Mutating a minibinder against a DUF4890 domain-containing protein

The target is a DUF4890 domain-containing protein from Flavobacteriaceae.

Target sequence: MLGTQNVSAQSLSQNQDRPEVAAKTQLHELTNQLNLSGEQGRTIYRALVTREVSYRKSVETNGAKSTQVSSDNKNTDAVFYAEMKKILKPEQFKKWESSLKK

Starting binder, an 83-residue minibinder: SLRIIRYLLRRAEDIRDVEDLRRLFRMIIRMLRRVLEDYPNSERKLEAEDMVDVIRIMVNAASSIEEFRYLRDMLYDVADALQ

A model of the two together, with the target as the first chain:
Amino acid sequence: MLGTQNVSAQSLSQNQDRPEVAAKTQLHELTNQLNLSGEQGRTIYRALVTREVSYRKSVETNGAKSTQVSSDNKNTDAVFYAEMKKILKPEQFKKWESSLKK
Amino acid sequence: SLRIIRYLLRRAEDIRDVEDLRRLFRMIIRMLRRVLEDYPNSERKLEAEDMVDVIRIMVNAASSIEEFRYLRDMLYDVADALQ
Repeated sequence: MLGTQNVSAQSLSQNQDRPEVAAKTQLHELTNQLNLSGEQGRTIYRALVTREVSYRKSVETNGAKSTQVSSDNKNTDAVFYAEMKKILKPEQFKKWESSLKK
Repeated sequence: SLRIIRYLLRRAEDIRDVEDLRRLFRMIIRMLRRVLEDYPNSERKLEAEDMVDVIRIMVNAASSIEEFRYLRDMLYDVADALQ
């Protein structure tokens, strides 16, 4: 947002406010959960960044409380779900899909 | 080359129009992809290609000068990794 300090900016590189940082954190969690290969990890990372950017764009366009955001997020989630199904092996996908229920 | 890419990234500091920045950053990304085409096959090449793809996604979505400042730093990091 208004980070103007070089040292603070580097400290904030782990900040979830940035889409690629949030995606990296999520990737680390998925890698541990599913034992992702290097190729899977790189491909999933791009999908996670795409998802994060999509969430943030919908909020920016429509306002956080808009029903359009809820609708956009459903579409964004469906795209990500399809990507995970394509990227993950059947056993990994089953495990990941089960974790969505918590 | 990487030298020209770094020059263009420096020139980006003077630009105050988001669409001008987007056009410039898209050009820089094309140049980086050209550099990567000739780069030796390696984990470094694969990582750089993936990061360039991520940056392209973010450039296309960016709507503020602040976002482009962050993207400029990311592109410097890629260029440094390929040196």

All structures and binding outcomes here come from computational prediction, not from measurement.

Q: Step 1 is A61L, at a binder alanine in helix 3 that only grazes the target's V53 and K57. Is the target predicted to be bound more firmly than by the starting design, the current lead?

A: No, about as firmly, so the lead stands. The leucine rests against target V53 and the binder shifts, gaining polar links to target K57 but losing contacts with target E20, R46 and E60. The gains and losses may cancel.

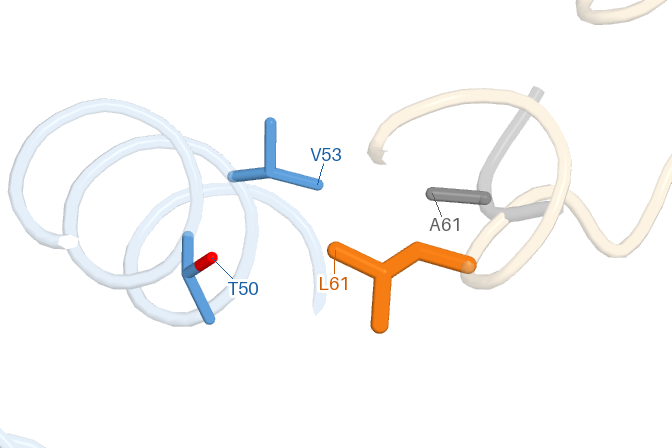
A61L beside target T50 and V53, with the old side chain gray, the new one orange and target residues blue. Dashes in these pictures mark polar contacts in a single prediction; the text counts only contacts that most of the models share.

Q: Step 2 is E66D, in binder helix 4, where the glutamate has no lasting contact with the target. What does it do to predicted binding?

A: It leaves binding about the same and is not kept. The pose moves, and the aspartate just brushes target S13. Shortening an acid with no partner probably changes little.

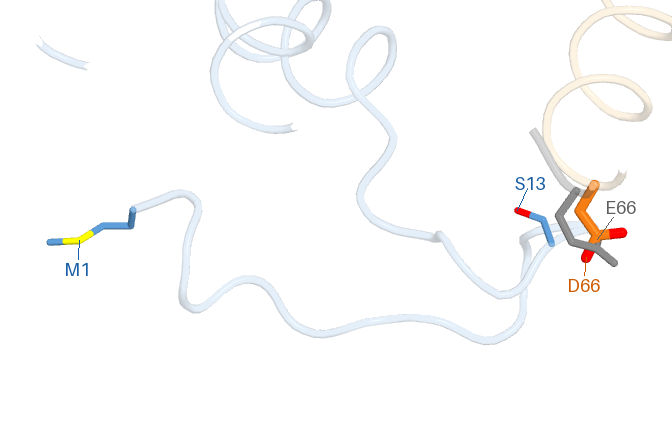
E66D with target M1 and S13.

Q: Step 3 combines L46W, D53W and S63Y. Binder L46 has no regular target contact, D53 lies against target R46, and S63, in a loop, hydrogen-bonds to target E60. What is the expected outcome relative to the current lead?

A: Binding is likely impaired, and all three are dropped. The complex cannot be modelled reliably. Three large aromatic side chains may crowd the interface or the binder's own fold, but none can be blamed individually.

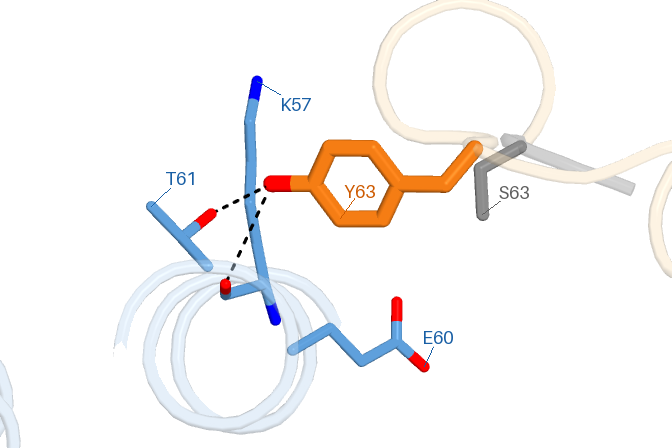
S63Y with target K57, E60 and T61.

Q: Step 4 makes V54A, S63T and Y70L. Binder V54 touches target Y45 and V49, S63 bonds to target E60, and Y70 both lies against and hydrogen-bonds to target R18 and E20. How would these change the interaction?

A: They are predicted to weaken it, so the lead stays. No dependable placement emerges. Leucine cannot make the tyrosine's side-chain hydrogen bonds, which is one possible cause, but the three effects are not separated here.

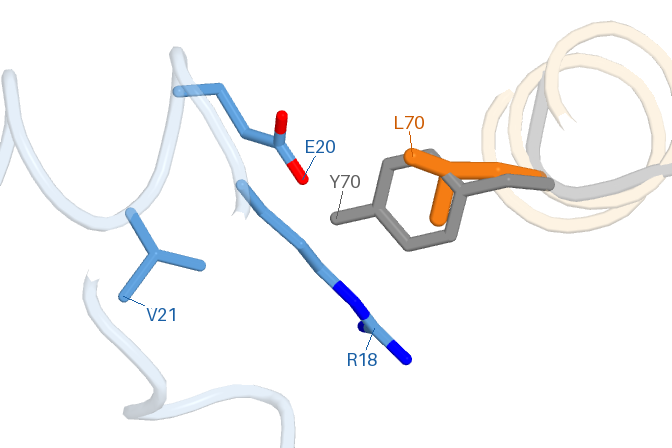
Y70L, laid onto the earlier design's pose, with target R18, E20 and V21.

Q: Step 5 is R56E, reversing the charge of a binder residue in helix 3 that makes no steady contact with the target. Is that bad news for predicted binding?

A: No, it's good news, and this design becomes the current lead. The glutamate has no target partner either, and the shifted pose loses the salt bridge from binder D50 to target R46, so the contacts don't explain the gain. A more negative helix may suit the nearby target arginines, R42 and R46, at a distance.

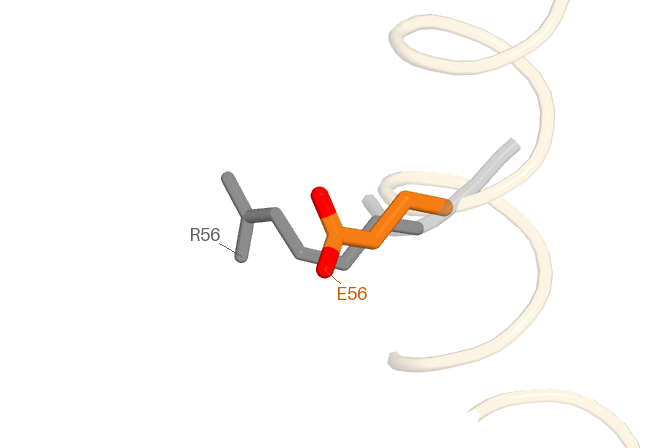
R56E, with no target residue close enough to be drawn.

Q: Step 6 is M58R, at a binder methionine in helix 3 that nestles against target P19 and E20. Could it give a tighter hold in the prediction?

A: No, a looser one, and the methionine stays. The arginine still touches target P19 and forms a salt bridge with target E20, but the pose shifts and binder Y70 no longer rests on that glutamate. An exposed ion pair competes with water and may not repay the lost packing.

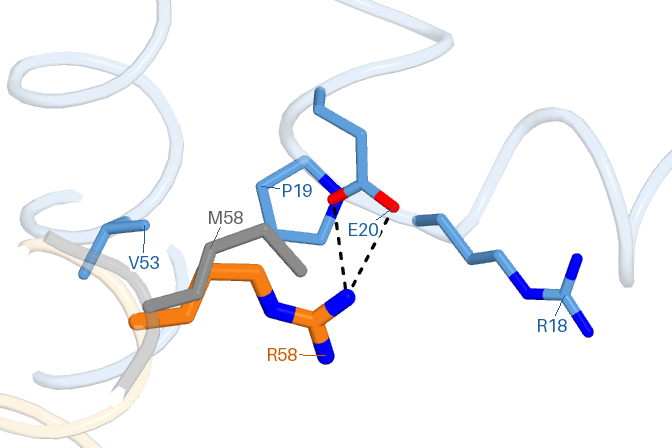
M58R with target R18, P19, E20 and V53.

Q: Step 7 brings together D53E, I57T and M58R. Binder D53 now has a salt bridge to target R46, I57 sits against target R46 and V49, and M58 meets target P19 and E20. Is the target expected to be held more firmly than by the current lead?

A: No, far less firmly, and nothing is kept. The binder's position becomes uncertain. M58R was already unfavorable alone, and a smaller, polar residue at 57 or a longer acid at 53 may add to the cost.

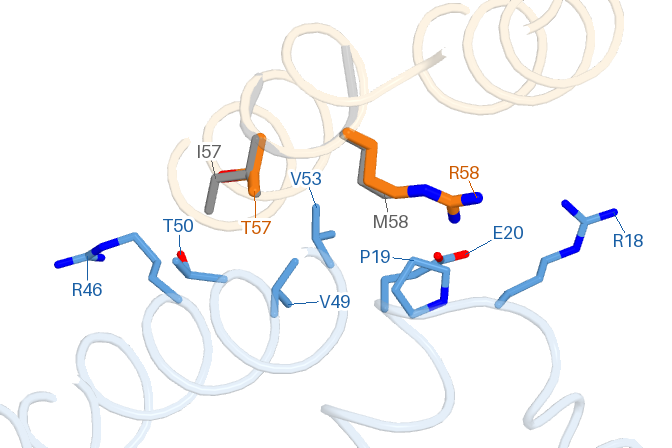
M58R and I57T, laid onto the earlier design's pose, with target residues including P19, E20, R46 and V49.

Q: Step 8 makes D50T, I57W and M58K. Binder D50 leans on target R42, I57 on target R46 and V49, and M58 on target P19 and E20. Can you explain what this does to modelled binding?

A: It impairs binding greatly, and the lead is unchanged. No trustworthy complex is predicted. Tryptophan may be too large for position 57, and lysine, like arginine, puts charge at 58, though their shares are unknown.

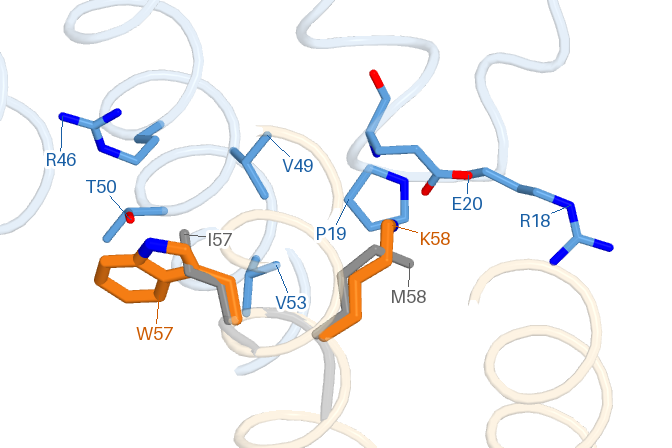
M58K and I57W, laid onto the earlier design's pose, with target residues including P19, E20, R46 and V49.

Q: Step 9 is I57Y alone, replacing the binder isoleucine that lies against target R46 and V49. What outcome is expected relative to the current lead?

A: Binding is likely much impaired, so the isoleucine stays. This mutation is enough to leave the binder without a reliable placement. Isoleucine probably fits closely against the target's valine and the carbon stem of its arginine, with little room for a ring.

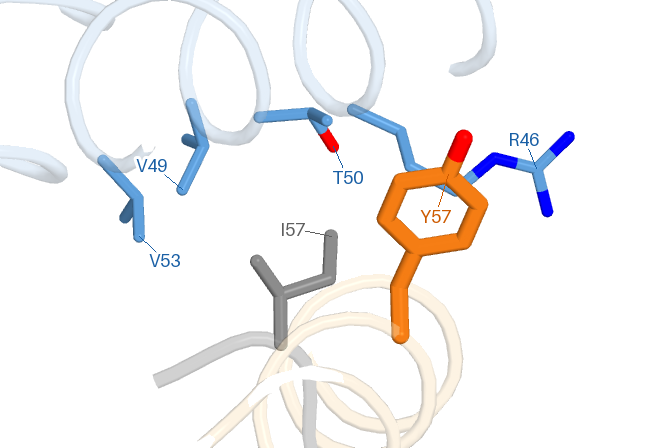
I57Y with target R46, V49, T50 and V53.

Q: Step 10 is V54A alone, trimming the binder valine that touches target Y45 and V49. How would it change the interaction?

A: It is predicted to strengthen it greatly, and this design becomes the current lead. The alanine keeps both neighbors while the binder resettles. Binder E49 gains a salt bridge to target R42, although binder R33 also nears that like charge. Binder D50 leaves target R42, and binder Y70 comes away from target E20.

The smaller side chain may let helix 3 seat better. V54A was also part of step 4, a reminder that a combination can hide a useful mutation.

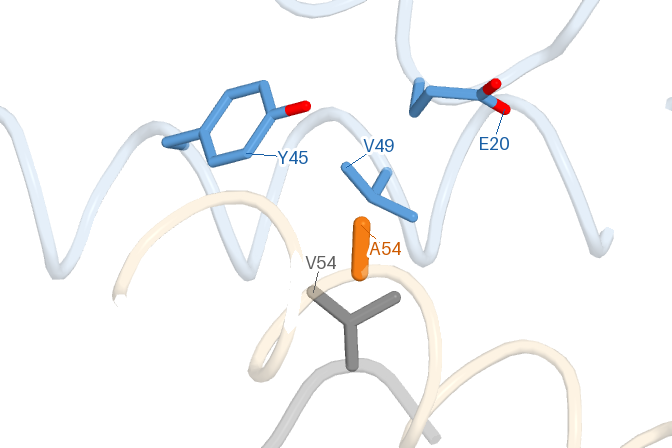
V54A with target E20, Y45 and V49.

Q: Step 11 makes D53N, A54V and Y70H. Binder D53 bridges target R42 and R46, A54 touches target Y45 and V49, and Y70 has no stable contact in this lead. Is this bad news for predicted binding?

A: Yes, very bad news, and the lead stands. The histidine hydrogen-bonds to target R18 and E20, binder D50 and S63 regain their starting partners R42 and E60 on the target, and the valine keeps alanine's neighbors. But the asparagine only rests on target R46, and the salt bridges from binder positions 49 and 53 are gone. Undoing step 10 and neutralizing position 53 plausibly outweigh the added bonds.

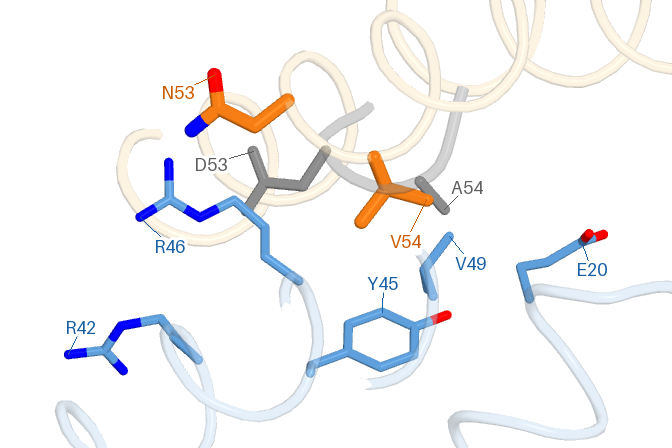
A54V and D53N with target E20, R42, Y45, R46 and V49.

Q: Step 12 is D53S alone, at the binder aspartate paired with target R42 and R46. Could it tighten the modelled hold?

A: No, the hold is looser, and the aspartate stays. Serine still touches target R46 but cannot form salt bridges, and binder E49 loses its link to target R42 as well. The charge at 53 seems to anchor both arginines and help keep the neighboring pair in place.

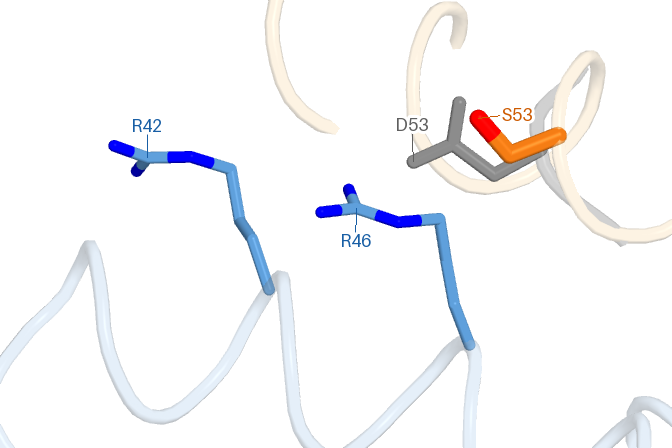
D53S with target R42 and R46.

Q: Step 13 combines I4M, D50L and D77R. Binder I4, in helix 1, and D77, in helix 4, have no regular target contact, while D50 now bridges to target K24 and touches target Y45. Is the target predicted to be bound more firmly than by the current lead?

A: Yes, more firmly, and all three pass into the new lead. The leucine lies against target R42 and Y45, and binder E47 takes over the salt bridge to target K24. M4 stays off the interface, and R77 sits near the like charge of target R18. Nonpolar packing at 50 is a plausible source of the gain, but no variant isolates it.

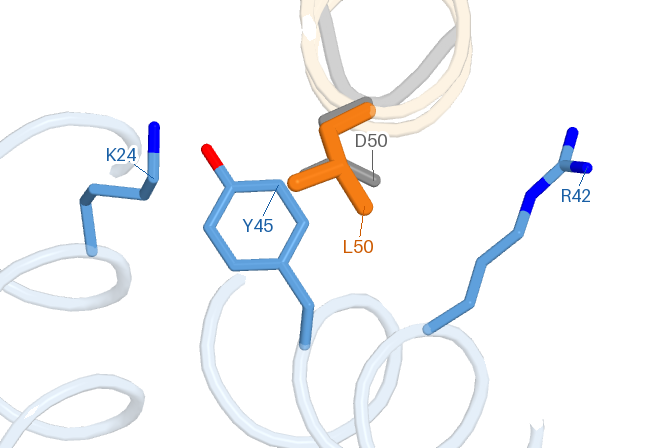
D50L with target K24, R42 and Y45.

Q: Step 14 is E67D, at a glutamate in binder helix 4 that sits close to the like charge of target E60. What does it do to predicted binding?

A: It leaves binding essentially unchanged and is not kept. The shorter aspartate has no steady target contact, so any repulsion it relieves was probably weak.

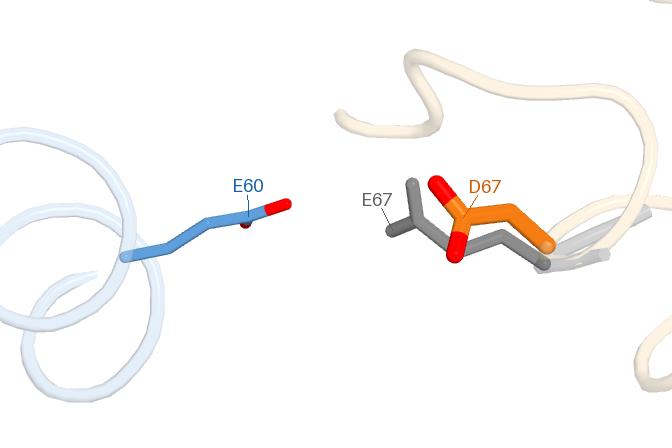
E67D with target E60.

Q: Step 15 is I57E, at the binder isoleucine resting on target R46 and V49. What is the expected outcome relative to the current lead?

A: Binding is likely much impaired, and the lead stays. The prediction settles on no reliable arrangement. Although target R46 could in principle pair with an acid, the site seems to need a nonpolar side chain of the right shape, and covering a charge beside target V49 would be costly.

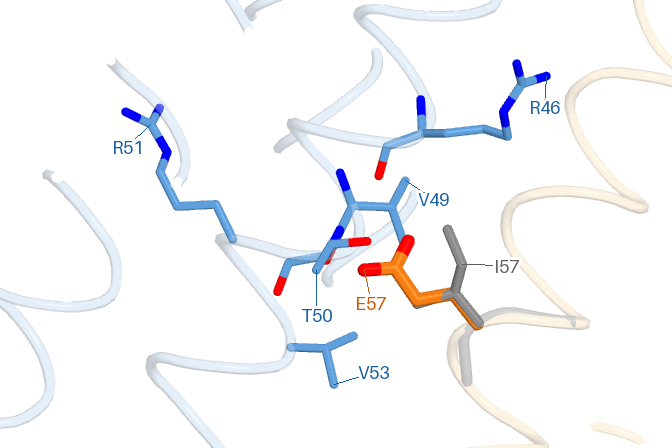
I57E, laid onto the earlier design's pose, with target residues including R46, V49 and V53.

Q: Step 16 makes E49R, I57T and S63P. Binder E49 pairs with target R42, I57 contacts target R46 and V49, and S63 only skims target K57 and E60. How would these change the interaction?

A: They are predicted to weaken it greatly and are discarded. The binder cannot be placed with confidence. Arginine at 49 would face a like charge, threonine offers less nonpolar surface, and proline restricts the loop, so any of them could contribute.

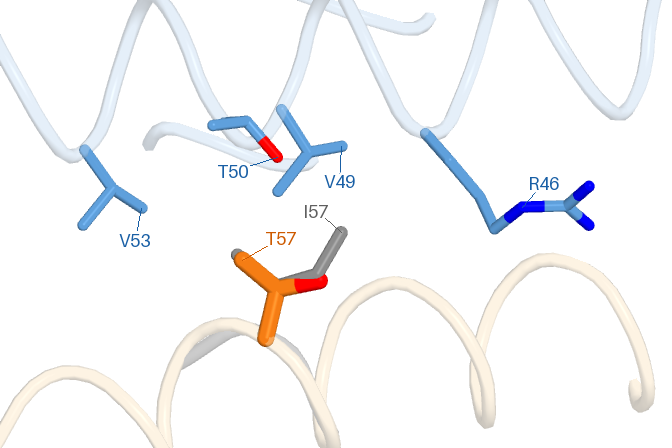
I57T, laid onto the earlier design's pose, with target R46, V49, T50 and V53.

Q: Step 17 is E67M, removing the binder's negative charge near target E60. Is that bad news for predicted binding?

A: No, neither good nor bad, so the lead stands. The methionine finds no lasting partner. Since glutamate, aspartate and methionine fare alike, this position appears to contribute little.

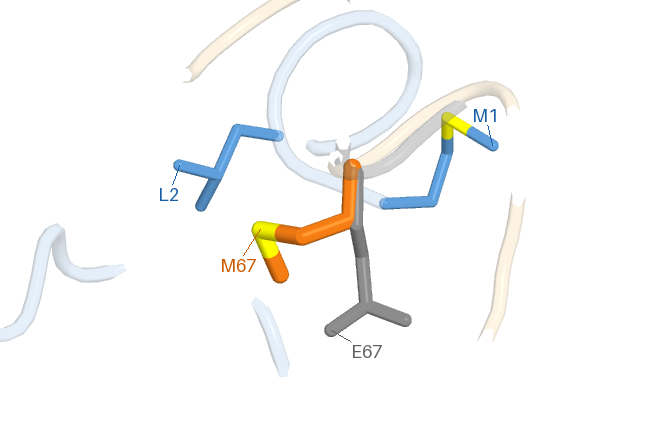
E67M, with the old binder laid onto the new pose, beside target M1 and L2.

Q: Step 18 combines E47L, E49Q and D53S. Binder E47 has a salt bridge to target K24, E49 to target R42, and D53 to target R42 and R46. Could this give a tighter predicted hold?

A: No, a far looser one, and none is kept. No dependable complex emerges. D53S was unfavorable alone, and neutralizing the other acids too probably leaves this positive patch of the target without partners.

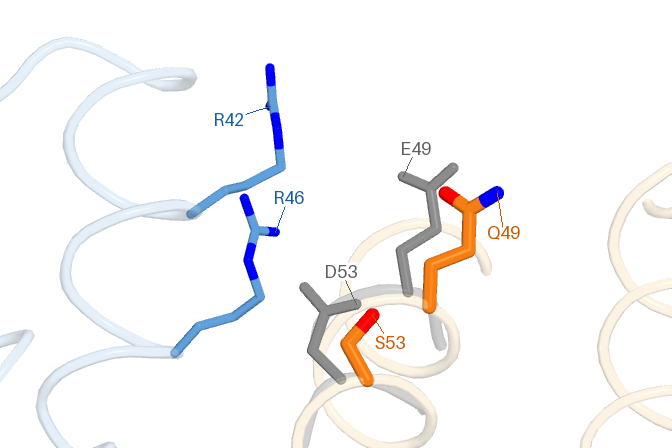
D53S and E49Q with target R42 and R46.

The best design overall is the lead from step 13, carrying I4M, D50L, V54A, R56E and D77R. It is predicted to bind far better than the starting design, with a confidently modelled interface.

Final binder sequence: SLRMIRYLLRRAEDIRDVEDLRRLFRMIIRMLRRVLEDYPNSERKLEAELMVDAIEIMVNAASSIEEFRYLRDMLYRVADALQ

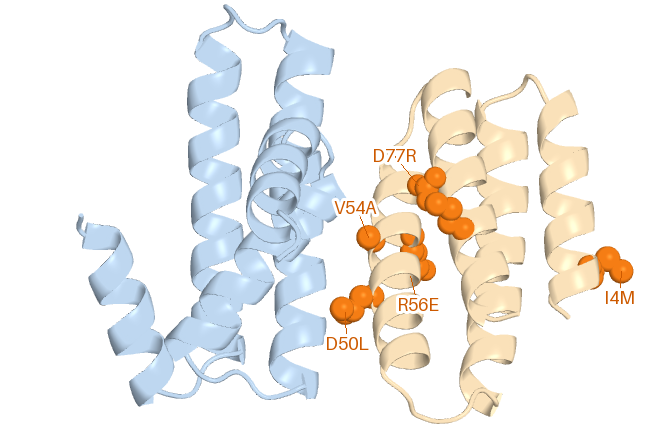
The whole final complex, with the target pale blue, the binder pale orange and side chains that differ from the start as orange spheres.

The predictions favor a binder whose helix 3 offers a close-fitting nonpolar strip with acids alongside. They favor a small alanine at 54 against target Y45 and V49, isoleucine at 57 against target R46 and V49, and methionine at 58 against target P19 and E20. Leucine at 50 fits against target R42 and Y45, though it was only tried with other mutations.

For the target's basic residues, the predictions favor binder D53 facing R42 and R46, with less direct support for binder E49 facing R42 and binder E47 facing K24. Glutamate is preferred to arginine at binder position 56, even without a direct contact. In the final model, binder Y70 hydrogen-bonds to target R18 and E20, and binder M51 and M74 also lie against E20, but their separate contributions are untested.

The mutations tried singly at binder positions 61, 66 and 67 make little predicted difference. What the predictions disfavor is a ring or a charge at 57, a positive charge at 58, the extra bulk of valine at 54, and loss of the negative charge at 53.